# Mutational analysis of a minibinder against TraJ

The target was the putative conjugal transfer relaxosome component TraJ from Pseudomonadota.

Target sequence: MPFEKIGEDSLDDKIAVRLTTQEKKRLAQDAEMAGLSMSALVRVRYFGRKIVANTDLVMINHLNRLTGMLKTVHNESHGAYSADTSAAILLIIETIKKISRSA

Starting minibinder: SKKRKKRQRKLMEEIKQIMNKIFRLLEKIIRNLRKKGGSKKELKKLIKDLKKNREKLEKLVKKL

Computed backbone of the complex, before any changes:
């Protein structure tokens, strides 16, 4: 879409946010660990949730359930079918990781 | 190129669809395992379908 660059690539506006000393210290520490400025981290946390949430959040929720499913199949089948189910679950986990890294 | 991005988007959608199908198969397998009197014939069919769809997913992921 030719119009989407207007406003999306330009960061012209700002807001001021009051933080406690501990909140600012934690934010600064987290930003440094992530290799981002504090402003960039806040932006990624807020808007990245919207950009990621519809598709990648669904897959992240599946990842959490998949690990539980692996344990359940092993326990309920007494080890039977664990090879087939674990192979499927591990492939999905690795696929989600590959898709998430390609962004 | 526009054609390459469209093909990659289709590939990603097909991968997502297969992963969702595998997820539903896993849910059915767990229900069968927890159900008293669950059919062993149905369980073996579900495992066979799971293996088939895993193999299909594996081939698609190699194209990424």
């Amino acid at each position: 879409m030719p119009f989407e660059k207007i406003g999306e690539d330009s960061l012209d506006d700002k807001i001021a946010v009051r933080l406690t000393t501990q909140e600012k210290k934690r934010l600064a520490q987290d930003a440094e660990m992530a290799g981002l400025s504090m402003s960039a981290l806040v932006r990624v946390r807020y808007f990245g949730r919207k950009i990621v949430a519809n598709t990648d959040l669904v897959m992240i929720n599946h990842l959490n359930r998949l690990t539980g499913m692996l344990k359940t199949v092993h326990n309920e089948s007494h080890g039977a079918y664990s090879a087939d189910t674990s192979a499927a679950i591990l492939l999905i986990i690795e696929t989600i990781k590959k898709i998430s890294r390609s962004a | 190129s526009k054609k390459r991005k469209k093909r990659q988007r289709k590939l990603m959608e097909e991968i997502k669809q297969i992963m969702n199908k595998i997820f539903r198969l896993l849910e059915k397998i767990i229900r069968n395992l927890r159900k008293k009197g669950g059919s062993k014939k149905e369980l073996k069919k579900l495992i066979k379908d799971l293996k088939k769809n895993r193999e299909k997913l594996e081939k698609l992921v190699k194209k990424l």

All structures were computed, and every statement about binding rests on a prediction for the interface, not a measurement.

## The surface around target Met69

Introducing Phe23Leu, Leu26Ile and Ile29Asn into the binder's first helix was predicted to lower binding sharply. In the starting design, Phe23 lay against target His62, Arg65, Leu66 and Met69, Leu26 met Met69, Thr85 and Ile89, and Ile29 grazed Val73. The mutant could not be placed reliably on the target. Losing a ring, moving a branch point and adding a polar amide may each have spoiled this largely nonpolar fit, but their effects could not be separated.

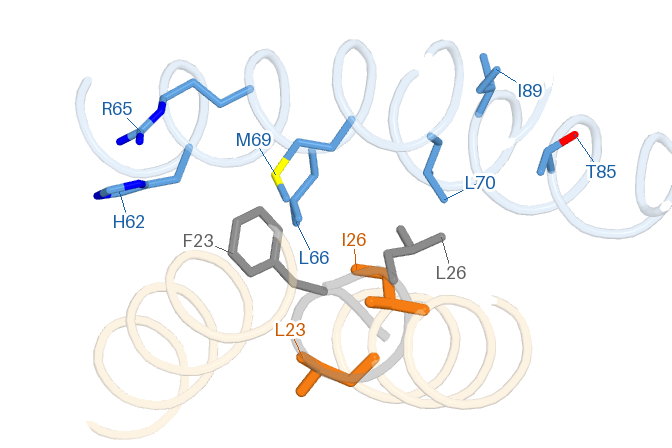
Leu26Ile and Phe23Leu near target His62, Arg65, Leu66, Met69, Thr85 and Ile89, with old side chains in gray, new ones in orange and target residues in blue. Each close-up shows one of several predicted models, with close polar atoms joined by dashes; the text counts only contacts that most of the models share.

Binding was next evaluated for Arg9Lys, Phe23Glu and Leu50His, which together neither helped nor hurt the predicted interaction. Binder position 9 had no lasting contact with either side chain, and Glu23 gave up those of the phenylalanine. Leu50, in the second helix, had rested on target Thr85 and Ala88, whereas His50 reached Leu66 and Met69. The binder had adopted another pose, so the result said little about tolerance in the original one. The starting sequence remained the working design.

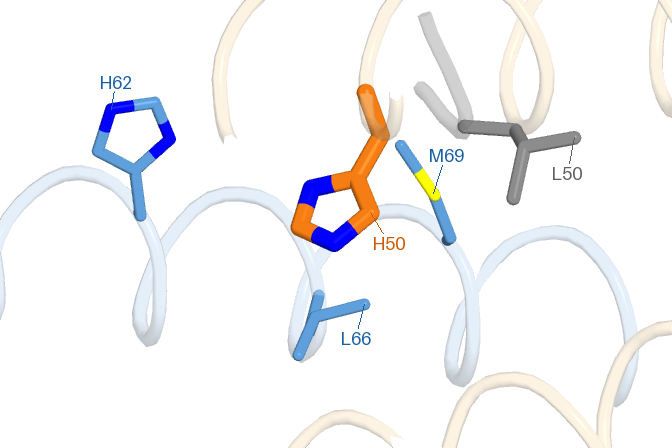
Leu50His near target His62, Leu66 and Met69, with the old binder laid onto the new pose.

The Leu26Arg mutant's modelled grip on the target was far looser than before. Leucine had sat among target Met69, Thr85 and Ile89, but with arginine no dependable arrangement emerged. A long, charged side chain was probably hard to accommodate among neighbours that offered no countercharge.

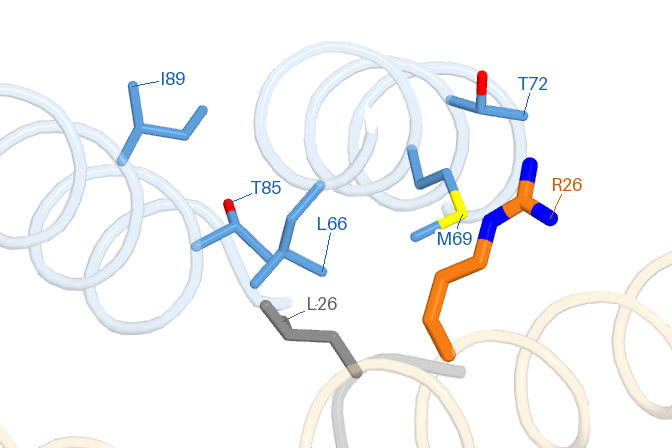
Leu26Arg with target Leu66, Met69, Thr72, Thr85 and Ile89.

## Contacts near target Met59, His62 and Leu91

The combination of Met12Leu, Leu57Glu and Glu58Leu was predicted to be affinity-neutral. Binder Met12 had contacted target Ile99, Leu57 had leaned on Leu91, and Glu58 had brushed the same leucine. In the mutant, Leu12 only skimmed Met59, Glu57 lightly met His62, and Leu58 had no regular partner. The binder again sat differently, which may have offset the lost contacts, and the mutations were not kept.

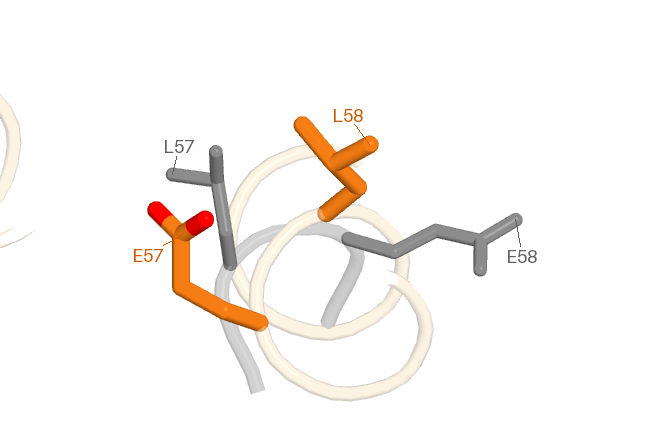
Leu57Glu and Glu58Leu, with the old binder laid onto the new pose and no target residue close enough to draw.

With Lys16Glu, Ile29Val and Leu43Ile, the computed grip loosened greatly. Binder Lys16 had lain against target Thr55, Ile29 near Val73, and Leu43 against Tyr81, but the mutant yielded no trustworthy complex. Reversing a charge near target Asp56 could have been costly, as could placing β-branched valine and isoleucine, which favor helices only modestly, at the other sites. No single cause could be identified.

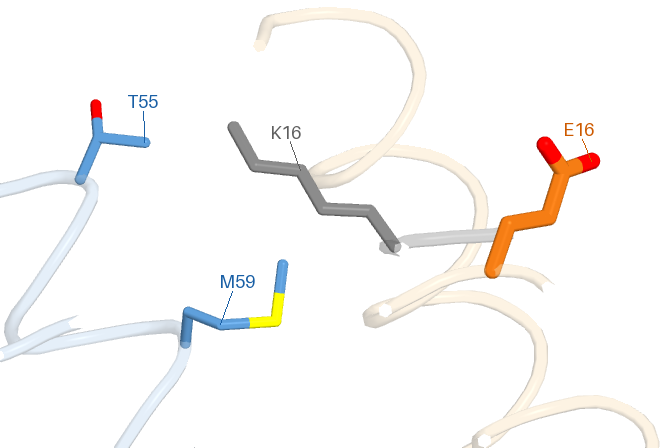
Lys16Glu beside target Thr55 and Met59.

Introducing Phe23Tyr alone was predicted to leave binding essentially intact. The binder's ring retained target His62, Arg65, Leu66 and Met69 as neighbours, and tyrosine added a hydrogen bond to His62. Such a bond can merely replace one made to water, which may explain the lack of gain. Phenylalanine was retained.

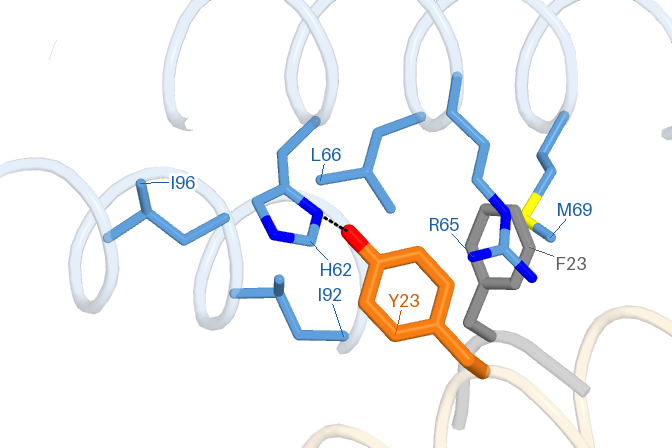
Phe23Tyr with target His62, Arg65, Leu66, Met69, Ile92 and Ile96.

Binding was then evaluated for Met19Leu, Lys51Arg and Lys62Asn, which greatly helped the predicted interaction. Binder Met19 had contacted target Met59, Ile92 and Thr95, while Leu19 nestled against Met59, Leu63 and Leu66. Lys51 had only grazed target Asp84, but Arg51 lay against it and formed a salt bridge. Binder Asn62 lightly touched target Lys98, where the lysine had made no persistent contact.

The pose also shifted. Binder Leu26 exchanged target Thr85 and Ile89 for Leu70, Met12 gained Met59, Ile29 settled onto Val73, and Ile22 left Ile92. A snugger hydrophobic fit and the new charge pair were both plausible contributors, although neither was tested alone. This triple mutant became the working design.

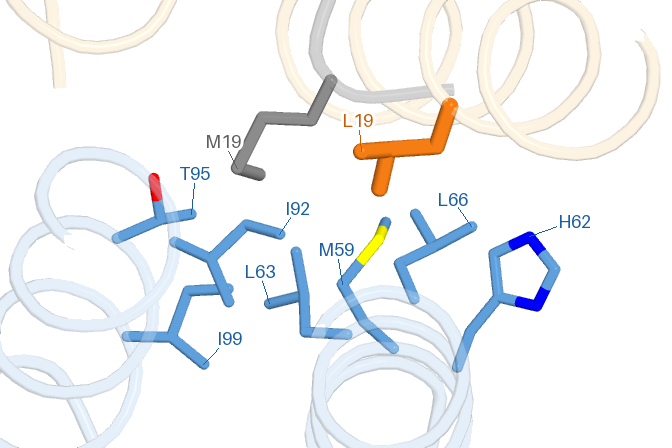
Met19Leu with target Met59, His62, Leu63, Leu66, Ile92, Thr95 and Ile99.

## The patch around target Val73 and Glu76

The modelled grip of the mutant carrying Phe23Tyr, Ile29Tyr and Arg34His was looser than that of the new working design. Binder Tyr23 kept the phenylalanine's neighbours, this time without a hydrogen bond. Tyr29 kept target Val73, reached Tyr81 and hydrogen-bonded to Ser77, while His34 reduced a salt bridge with Glu76 to a hydrogen bond. Elsewhere, binder Leu19, Ile30 and Leu33 lost target Met59, Met69 and Val73, respectively. Because Phe23Tyr had been neutral earlier, the other mutations were the likelier causes, though the background had since changed.

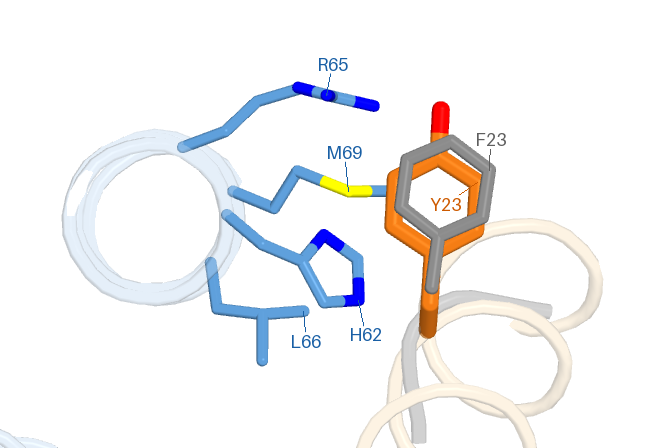
Phe23Tyr against target His62, Arg65, Leu66 and Met69.

Together, Leu26Ala, Leu33Met and Arg34Tyr were predicted to be strongly affinity-reducing. Binder Ala26 still touched target Met69 but no longer reached Leu70. Met33 held Val73 and Glu76 while losing Ser77, and Tyr34 rested against Glu76 without the salt bridge. Binder Arg54 gained target Leu91, but Leu19 lost Leu66. A cavity at position 26 and the missing charge pair could both have contributed.

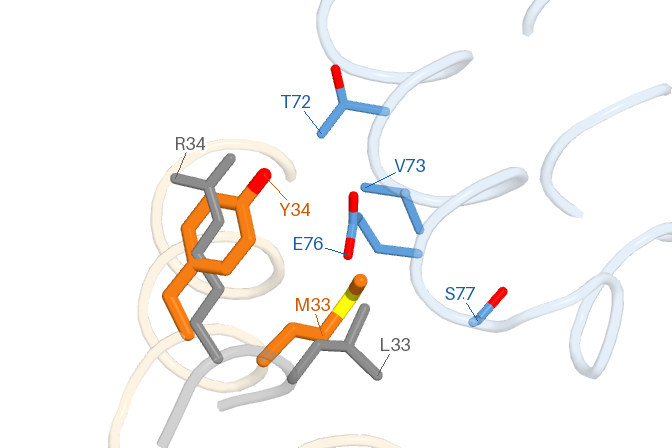
Leu33Met and Arg34Tyr near target Thr72, Val73, Glu76 and Ser77.

## Target Leu91, Tyr81 and the neighbouring Ser77

The predicted grip of the Leu57Phe mutant loosened. Binder Leu57 had rested on target Leu91, whereas phenylalanine found no stable partner and the binder took a different pose. The rigid ring may have fitted the original site poorly. Glutamate here had also accompanied a new pose, albeit with other mutations and no predicted loss.

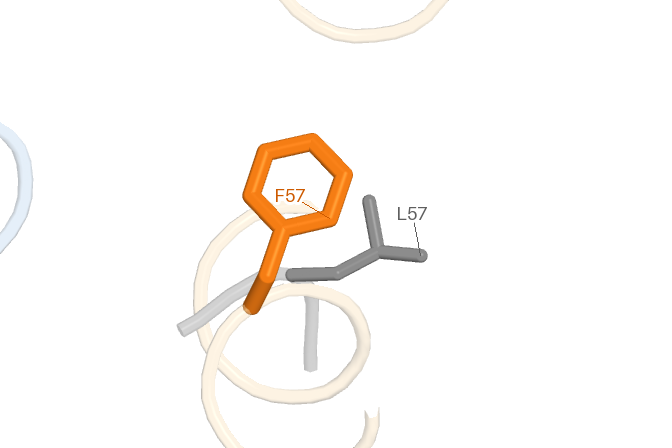
Leu57Phe, with the old binder laid onto the new pose and no target residue within drawing range.

Introducing Leu43Trp was predicted to lower binding substantially. Both side chains contacted target Tyr81, so the larger ring recruited no new partner. Meanwhile, binder Ile30 lost target Thr72 and Val61 lost Leu91. The added bulk may have disturbed the seating of both helices, although these modest changes did not fully explain so large a decline.

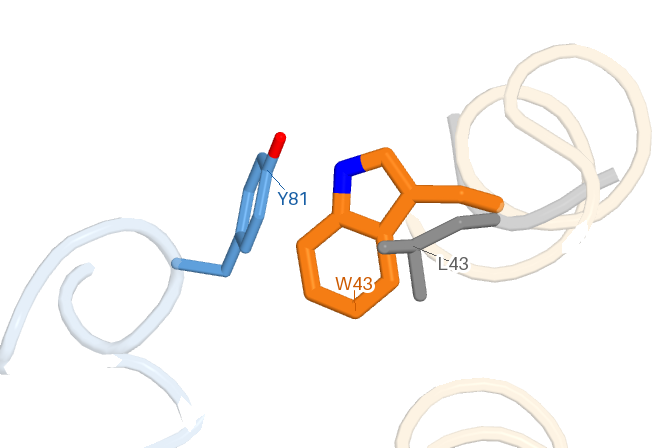
Leu43Trp beside target Tyr81, with the old binder laid onto the new pose.

Binding was also evaluated for Leu33Asp, which badly hurt the predicted interaction. Binder Leu33 had covered target Val73, Glu76 and Ser77. Aspartate lost the valine and made only glancing contact with the others. It probably both removed nonpolar cover and brought a negative charge unfavorably close to Glu76.

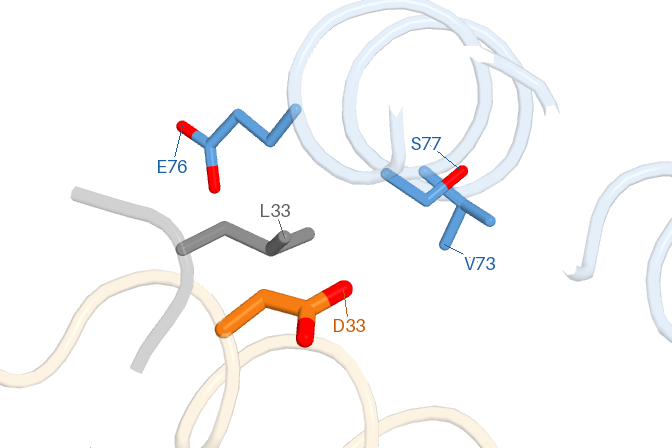
Leu33Asp with target Val73, Glu76 and Ser77.

## Target Met69, Leu70 and the flanking surface

With Asn20Thr, Leu26Trp and Glu58Trp, the computed grip was much looser than before. Binder Thr20 lost the asparagine's hydrogen bond to target His62. Trp26 kept Leu70 and reached Val73 and Thr85 but abandoned Met69, while Trp58 added Glu94 to the existing contact with Leu91.

The rest of the interface was reshuffled. Binder Arg54 lost target Ala88 but gained Leu91 and a salt bridge to Asp84, Arg34 drew against Glu76, Leu19 lost Leu66, and Leu33 lost Glu76. The new contacts evidently did not compensate, perhaps because tryptophan was too large for position 26, though the other mutations could also have been responsible.

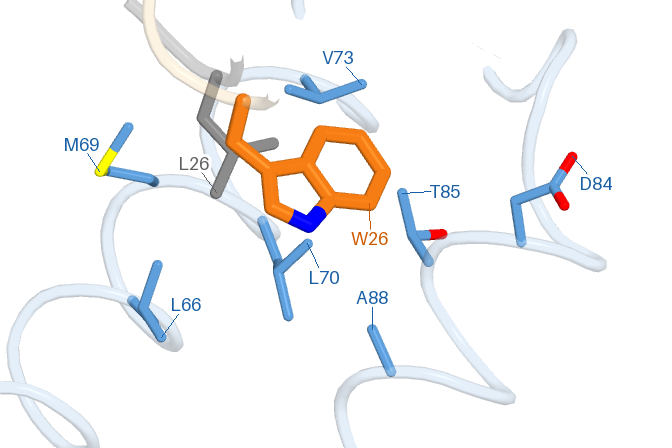
Leu26Trp among target Leu66, Met69, Leu70, Val73, Asp84, Thr85 and Ala88.

The single mutation Glu27Lys was predicted to be affinity-enhancing. Binder Glu27 had formed a salt bridge with target Arg65 in the starting design, but in the working design it contacted only Met69. Lysine preserved that contact, presumably through its aliphatic stem, and binder Arg34 now lay against target Glu76 as well as pairing with its charge. These small differences did not clearly account for the gain. The mutation was carried into the working design.

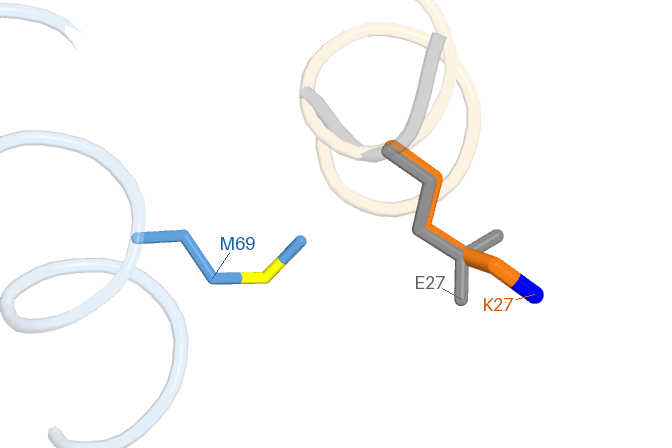
Glu27Lys next to target Met69.

With Ile29Arg, Ile47Leu and Leu64Tyr added, the predicted grip loosened drastically. Binder Ile29 had contacted target Val73, Ile47 had met Tyr81 and Asp84, and the terminal Leu64 had lain against Lys98. No credible binding mode was found for the mutant. Arginine seemed a poor match for a nonpolar valine, but position 29 was never mutated alone.

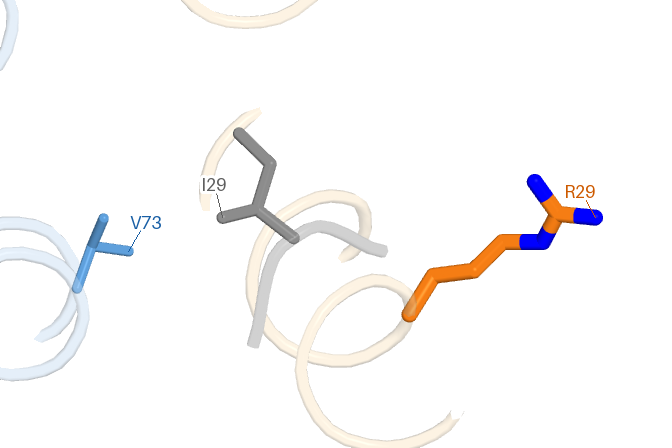
Ile29Arg near target Val73, with the mutant laid onto the earlier design's pose.

Introducing Ile47Trp was predicted to lower binding severely. Binder Ile47 had fitted against target Tyr81 and Asp84, whereas tryptophan kept no consistent contact and the binder moved to another pose. The site probably lacked room for an indole ring.

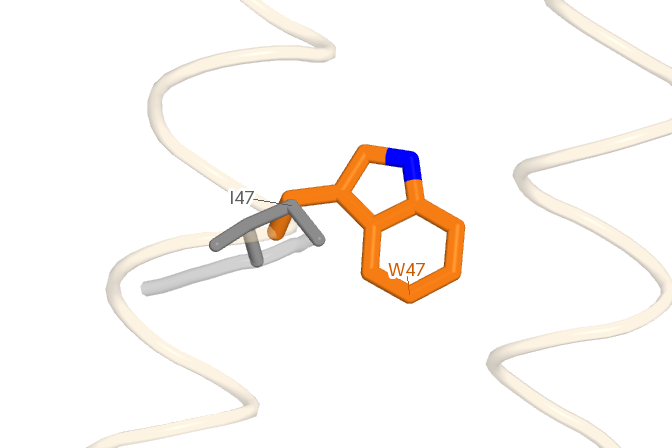
Ile47Trp, with the old binder laid onto the new pose and no target residue near enough to show.

## The interface as a whole

The best design carried Met19Leu, Glu27Lys, Lys51Arg and Lys62Asn. It was predicted to bind far better than the starting design, and its interface was modelled with confidence.

Final minibinder: SKKRKKRQRKLMEEIKQILNKIFRLLKKIIRNLRKKGGSKKELKKLIKDLRKNREKLEKLVNKL

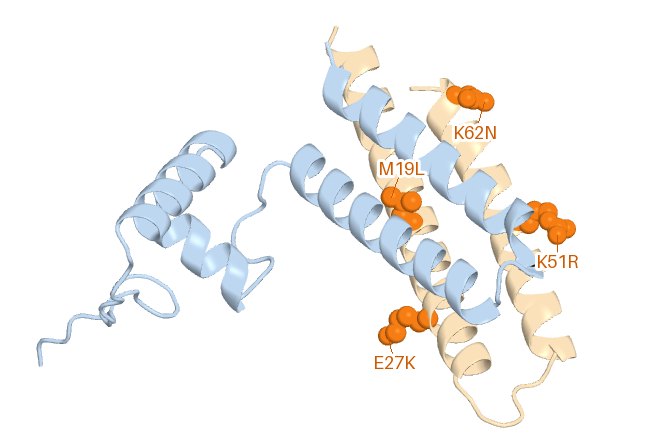
The final complex, with the target in pale blue, the binder in pale orange and side chains that differ from the start as orange spheres.

The predictions favored a mostly aliphatic face on the binder's first helix. Leu19 met target Met59, Leu63 and Leu66, Leu26 met Met69 and Leu70, and Ile29, Ile30 and Leu33 surrounded Val73. Position 23 accepted phenylalanine or tyrosine over target His62, Arg65, Leu66 and Met69. On the second helix, medium-sized hydrophobic residues were favored, with Leu43 and Ile47 against target Tyr81, and Leu57 and Val61 against Leu91.

Polar contacts complemented this face. The best design paired Arg34 with target Glu76, Arg51 with Asp84 and Asn20 with His62, although none of these pairs was tested in isolation. Lysine was preferred to glutamate at binder position 27.

The predictions argued most clearly against arginine at binder position 26, aspartate at 33, and bulky aromatic rings at 43, 47 and 57. Every mutant altered at position 26 or 29 fared worse, though usually alongside other mutations. Overall, they favored side chains that matched the available space and preserved the surrounding contacts over larger ones that reached further.